# Shaping a minibinder for a DUF427 protein

The target is a DUF427 domain-containing protein from leotiomyceta.

Target sequence: MLNPATFPRPPACEKTSRHLTVTLQNGTKVADTKEAYWVLETYHPPTYYLPASSLLVPKSKSSARSTYCEWKGFATYWDIEGVKGKAWSYEDPSERFKALKGYLSFYAEPWECQVDGEVVVAQPGDFYGGWMTSDIQRESVKGAPGTRHW

Starting binder sequence: MTPEEIVDELLRLAREDDPADDGRIRELLIQLMRQLPVSASPHGPDYNDPAEVIAYLAMVEARYPEEVGRRFQQ

Folding the sequences together gives this model.
Amino acid sequence: MLNPATFPRPPACEKTSRHLTVTLQNGTKVADTKEAYWVLETYHPPTYYLPASSLLVPKSKSSARSTYCEWKGFATYWDIEGVKGKAWSYEDPSERFKALKGYLSFYAEPWECQVDGEVVVAQPGDFYGGWMTSDIQRESVKGAPGTRHW
Amino acid sequence: MTPEEIVDELLRLAREDDPADDGRIRELLIQLMRQLPVSASPHGPDYNDPAEVIAYLAMVEARYPEEVGRRFQQ
């Protein structure tokens, strides 16, 4: 059982051997890997970063989103198979997160994302990107009303 | 700029929603994040989306009300 209340700030970045898949709703596989990183940050479910080599379809740069993270730097967003701006990478990450350079992360929706065969549910909230799985203590995840200050 | 001044300017720019201000919003958001970090995993708001910017500022106020003042209703 993972407890996000115990995750660090600044976030940890670690290798994971979990099996990650990303699939379009029509069944087309987008990514498949057992060699990813996950980022663990207080009050958030893990955010997974998949190697670019695990991508099974082409990607193109997206103009749909433009964001900055105080820990990792500027995100580059990607369009994949007509899904616009629902995947991102850090192409010039900070030194602390240099291992993530070029690795891809995906919002839970509109994809079908899986962790070790379990279908992921999106983290609650307006713009959070964590992947909710049954092994996460839900009461320690920010995004529900009244958790804005966490 | 102080954090309170940054929040006031960001609110003004986001409410006016002029694409010419996207670069200024980006710069101010970075300044605010460096002074008053919040846990907005995986990243802060889309600085081209005024609604996301405003939602982010409400989160900053909820976390740092003494630093930025109060403008949002809970």

All structures and outcomes here are computed, and none has been checked by experiment.

## Trial 1: E52W

With E52W in the binder's third helix, predicted affinity is much lower. Glu52 forms a salt bridge with target Arg65, which a bulky, neutral tryptophan cannot reproduce. The variant has no reliable pose, so the cause is uncertain. The starting sequence remains the working design.

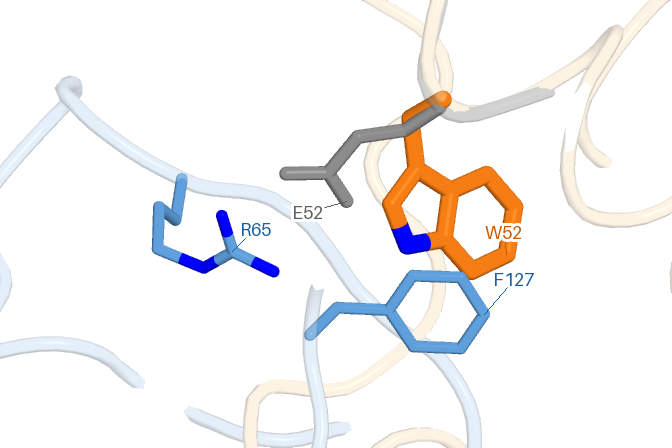
E52W laid onto the earlier pose near target Arg65 and Phe127, with the old side chain gray, the new one orange and target residues blue. Dashes in these pictures mark polar contacts in a single prediction; the text follows the consensus of the predictions, so the two can differ.

## Trial 2: D46W

The loop substitution D46W has a strongly negative predicted effect and is dropped. Binder Asp46 lies against target Arg65 and hydrogen-bonds to the backbone of Ser66. Tryptophan may be too large for this polar site, though no trustworthy pose emerges to show it.

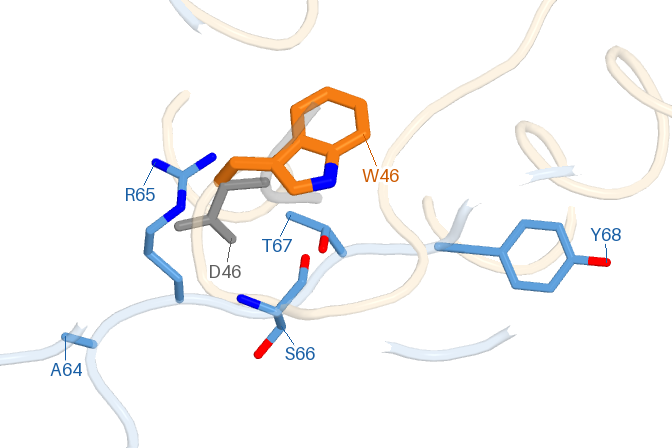
D46W laid onto the earlier pose near target Arg65 and Ser66.

## Trial 3: M59E

Predicted affinity is much higher with M59E in the third helix, and this becomes the working design. Methionine rests against target Phe127 and Arg148, whereas glutamate forms a salt bridge with Lys142 and a hydrogen bond to Tyr128. A carboxylate plausibly suits this basic patch better. Binder Ser41 also gains a backbone hydrogen bond with target Gly129.

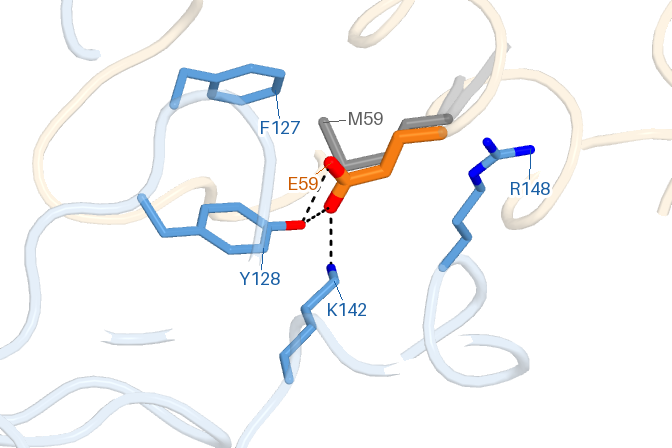
M59E with target Phe127, Tyr128, Lys142 and Arg148.

## Trial 4: P42G

P42G, in the binder's loop, gives lower predicted affinity and is discarded. Proline sits against target Trp88, Tyr128 and Gly129 while its backbone hydrogen-bonds to Lys72 and Tyr90. Glycine keeps only the Tyr90 bond. The ring probably both fills space and stiffens the loop.

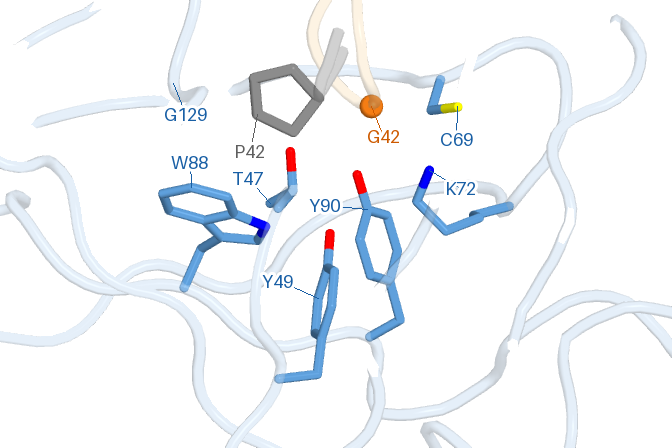
P42G with target Lys72, Trp88, Tyr90 and Gly129.

## Trial 5: R34N

For R34N in the second helix, the predicted effect is negative, so arginine stays. Both side chains hydrogen-bond to target Tyr68, leaving the decline unexplained locally. Farther away, binder His43 loses its bond to target Thr67, which may contribute.

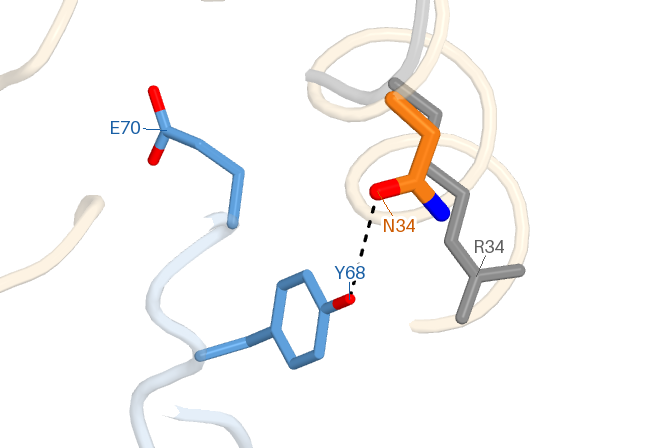
R34N with target Tyr68 and Glu70.

## Trial 6: S39N

S39N, in the loop, yields higher predicted affinity and joins the working design. Serine hydrogen-bonds to target Arg9 and Glu41. Asparagine instead bonds to His44 and the backbone of Thr42, reaches Trp150, and trades a backbone bond to Glu70 for one to Lys142. The longer amide seems better matched to these partners, while binder Ser41 takes over bonding to target Glu41.

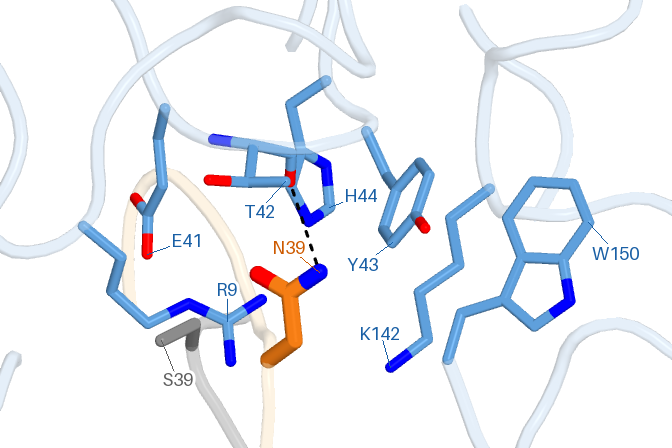
S39N with target Arg9, Glu41, Thr42, His44, Lys142 and Trp150.

## Trial 7: E59V

Predicted affinity is lower with E59V, which is not kept. Binder Glu59 pairs with target Lys142 and hydrogen-bonds to Tyr128, but valine only grazes the patch. As with methionine, a nonpolar side chain apparently leaves these polar partners underused.

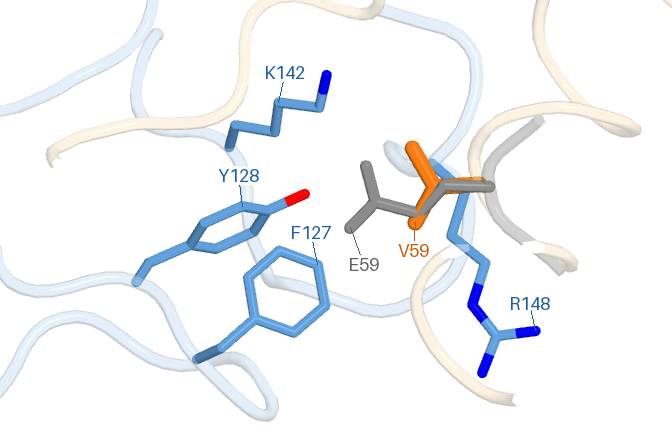
E59V with target Tyr128, Lys142 and Arg148.

## Trial 8: N39S, S41D, H43P and E59A

Together, N39S, S41D, H43P and E59A have a strongly negative predicted effect, and the working design is unchanged. Binder Asp41 gains a salt bridge with target Lys72 and hydrogen bonds to Tyr49 and Tyr90. However, proline cannot make the hydrogen bonds from binder His43 to target Thr67, Tyr77, Tyr90 and Tyr107. Binder Ser39 gives up target His44, and Ala59 loses target Lys142. Backbone bonds from binder Pro42 and Gly44 also vanish, suggesting a displaced loop, although no single substitution can be blamed.

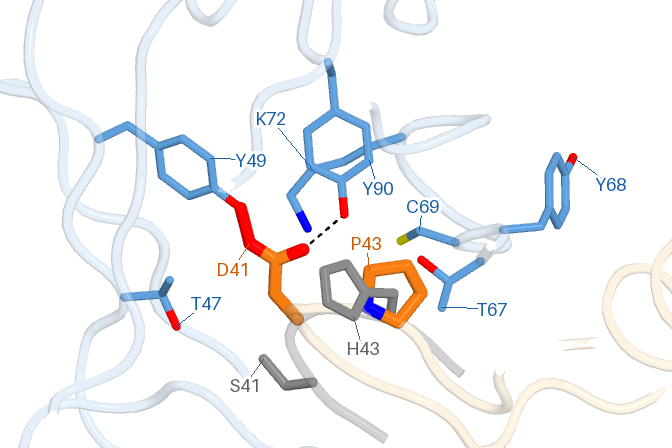
H43P and S41D with target Tyr49, Thr67, Lys72 and Tyr90.

## Trial 9: I30V, D46N, Y47A and N48Q

The combination of I30V, D46N, Y47A and N48Q has higher predicted affinity and becomes the working design. In the second helix, Val30 touches target Tyr68 and Phe74 as isoleucine does. In the loop, Asn46 adds a hydrogen bond to the backbone of target Ala64, and Ala47 keeps its backbone bond with target Ser66 despite losing the aromatic ring. Binder Gln48 shifts from target Ser66 to the backbone of Ser63 and leans on Arg65. Amides pairing with exposed backbone may explain the gain, but the credit belongs to the set.

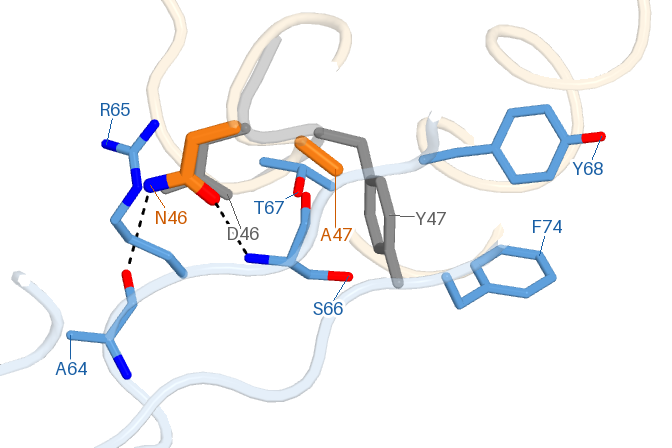
D46N and Y47A with target Ala64, Arg65, Ser66 and Thr67.

## Trial 10: E59D

E59D leaves predicted affinity essentially unchanged, and the working design keeps glutamate. Aspartate preserves the bonds to target Tyr128 and Lys142 and adds a salt bridge with Arg148, but no longer rests against Tyr128. Charge appears to matter more here than exact length.

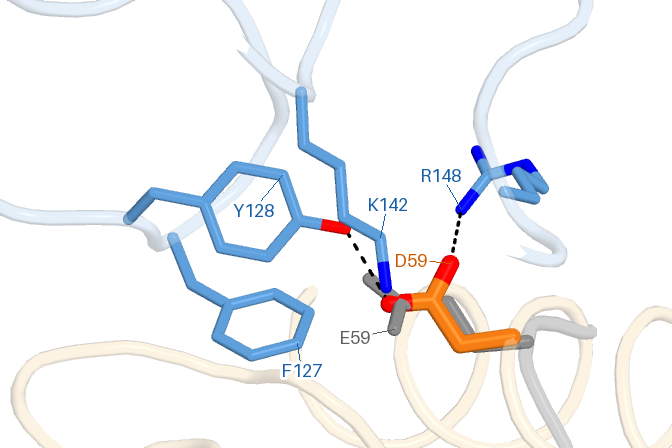
E59D with target Tyr128, Lys142 and Arg148.

## Trial 11: G44M

The predicted effect of G44M is strongly negative, so glycine stays. This binder loop residue makes a backbone-to-backbone hydrogen bond with target Tyr68. Such a close approach may leave no room for a side chain, though the variant's pose is too uncertain to confirm this.

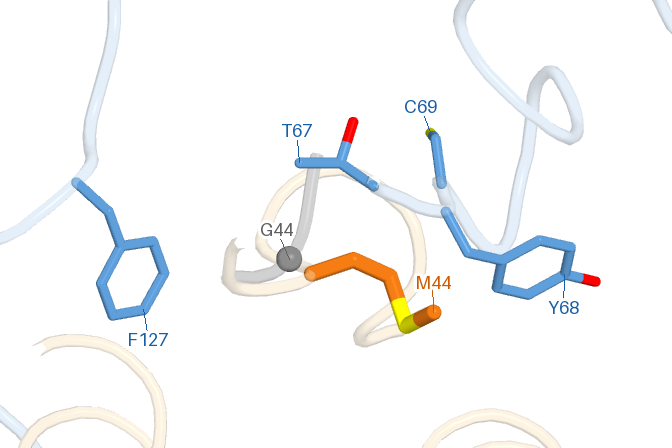
G44M laid onto the earlier pose near target Thr67, Tyr68 and Phe127.

## Trial 12: H43S

With H43S, predicted affinity is much lower, and the substitution is dropped. Binder His43 hydrogen-bonds to target Thr67, Tyr77, Tyr90 and Tyr107 and nestles against Cys69 and Trp88. Serine keeps Thr67, Tyr77 and Cys69 but loses the others. The pocket seems to need the imidazole's size as well as its polarity.

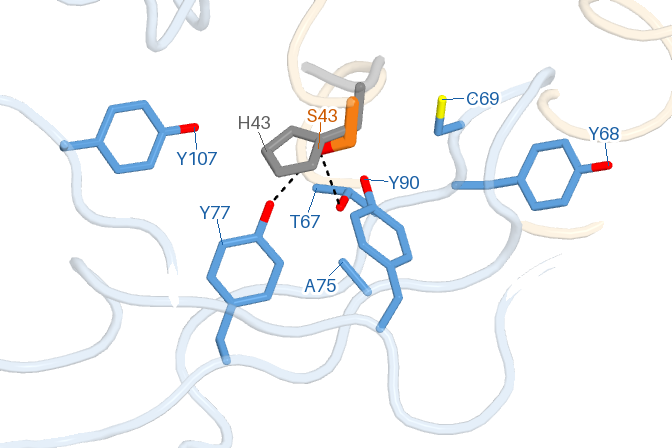
H43S with target Thr67, Tyr77, Tyr90 and Tyr107.

## Trial 13: S41V, P42S, Y56F and E59I

Combining S41V, P42S, Y56F and E59I gives much lower predicted affinity, and none is carried forward. Binder Val41 lacks serine's hydrogen bonds to target Glu41 and Gly129, and Ser42 only brushes the site that proline fills. In the third helix, Phe56 loses tyrosine's steady contact with target Phe127, while Ile59 touches target Phe127 and Arg148 but forms no salt bridge. The losses echo P42G and E59V, but their shares cannot be separated.

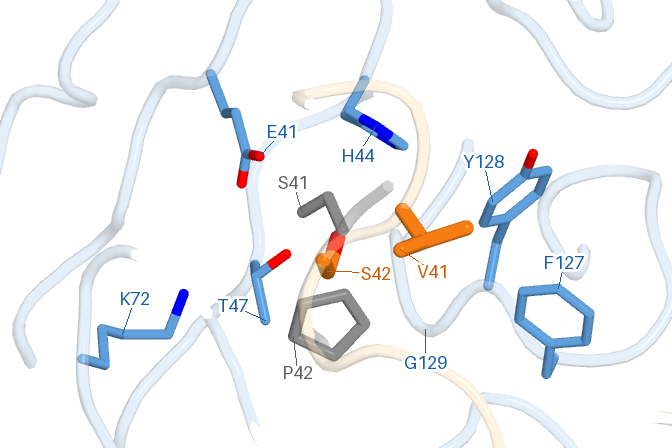
P42S and S41V with target Glu41, His44, Lys72 and Gly129.

## Trial 14: R34V, A47D, Q48N and A58E

R34V, A47D, Q48N and A58E jointly have a strongly negative predicted effect, leaving the working design as it is. Binder Val34 loses the hydrogen bond to target Tyr68, and Asn48 still bonds to target Ser63 but leaves Arg65. Yet binder Asp47 adds a hydrogen bond to target Ser66, and Glu58, in the third helix, gains a salt bridge with target Arg148. This mixed exchange does not explain so large a decline.

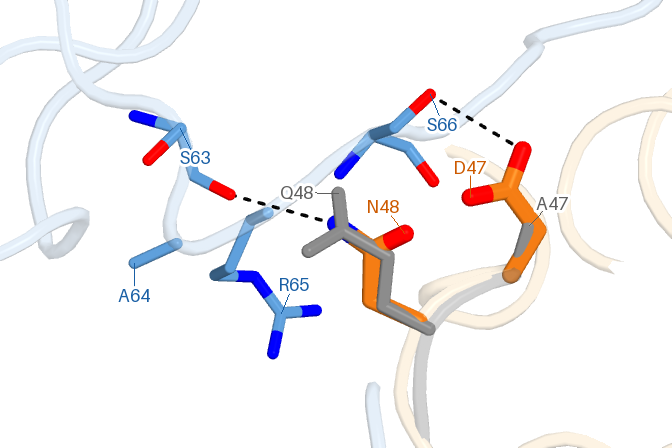
Q48N and A47D with target Ser63, Arg65 and Ser66.

## Trial 15: G44A

Predicted affinity is much lower for G44A, which is set aside. Alanine loses glycine's backbone bond with target Tyr68, and binder Ser41 loses its hold on target His44 and Gly129. Taken with G44M, this suggests that even a methyl group crowds the site, or that the loop needs a backbone shape that glycine adopts most easily.

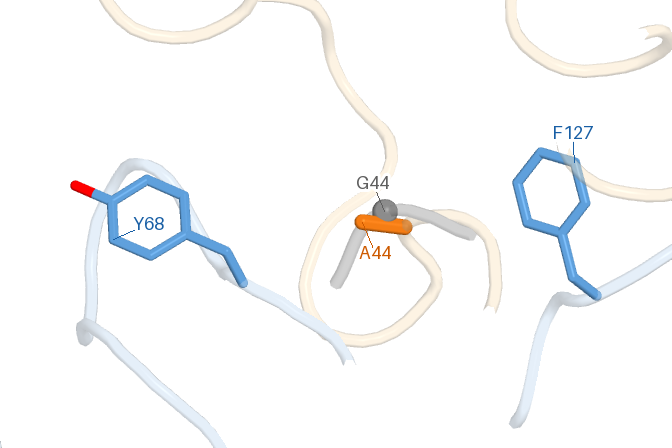
G44A with target Tyr68 and Phe127.

## Trial 16: N39S

N39S on its own has a negative predicted effect, so the binder retains asparagine. Serine returns to hydrogen bonding with target Arg9 and Glu41 but gives up Thr42, Lys142 and Trp150. This mirrors trial 6 and supports a preference for the amide in both sequence backgrounds.

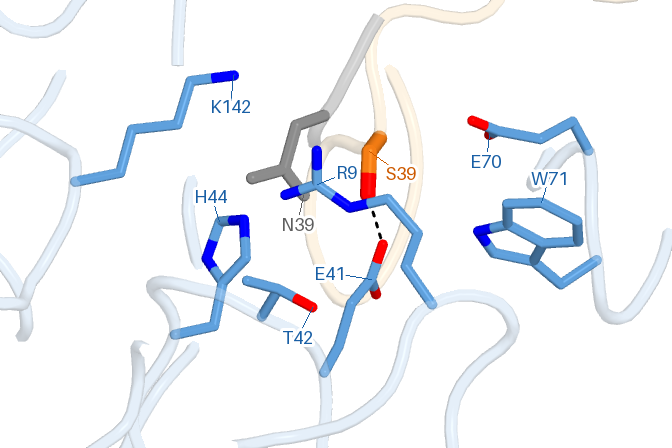
N39S with target Arg9, Glu41, Thr42, His44 and Lys142.

## The final design

The best design overall comes from trial 9 and carries I30V, S39N, D46N, Y47A, N48Q and M59E. Its predicted affinity is much higher than that of the starting binder, and its interface is modelled with confidence.

Final sequence: MTPEEIVDELLRLAREDDPADDGRIRELLVQLMRQLPVNASPHGPNAQDPAEVIAYLAEVEARYPEEVGRRFQQ

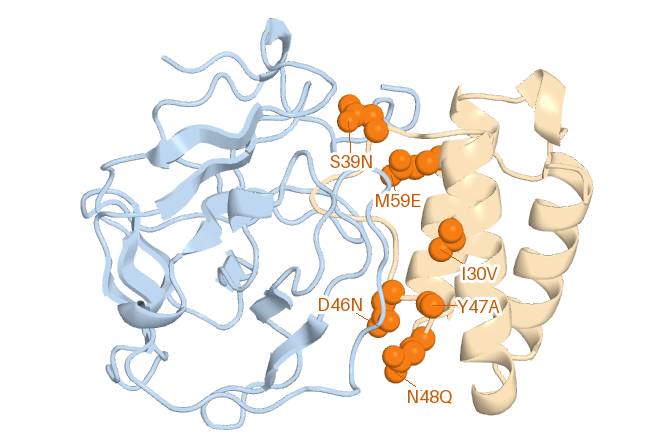
The final complex, with the target pale blue, the binder pale orange and side chains that differ from the start as orange spheres.

## What this target wants

The predictions favor a closely fitted binder loop: an amide at position 39, proline at 42 against target Trp88, histidine at 43 among the target's tyrosines, and glycine at 44 beside target Tyr68. Amides at binder positions 46 and 48, with alanine between them, suit the target stretch from Ser63 to Ser66, although they are supported only as part of a set.

On the binder's helices, the predictions favor either acidic residue at 59 facing target Lys142, glutamate at 52 facing target Arg65, and arginine at 34 beside target Tyr68. Nonpolar binder residues at 30 and 33 also cover that tyrosine.

They disfavor any side chain at binder position 44, small replacements at 42 or 43, tryptophan at 46 or 52, and nonpolar residues at 59. An added salt bridge does not by itself promise higher predicted affinity, especially when established contacts are lost alongside it.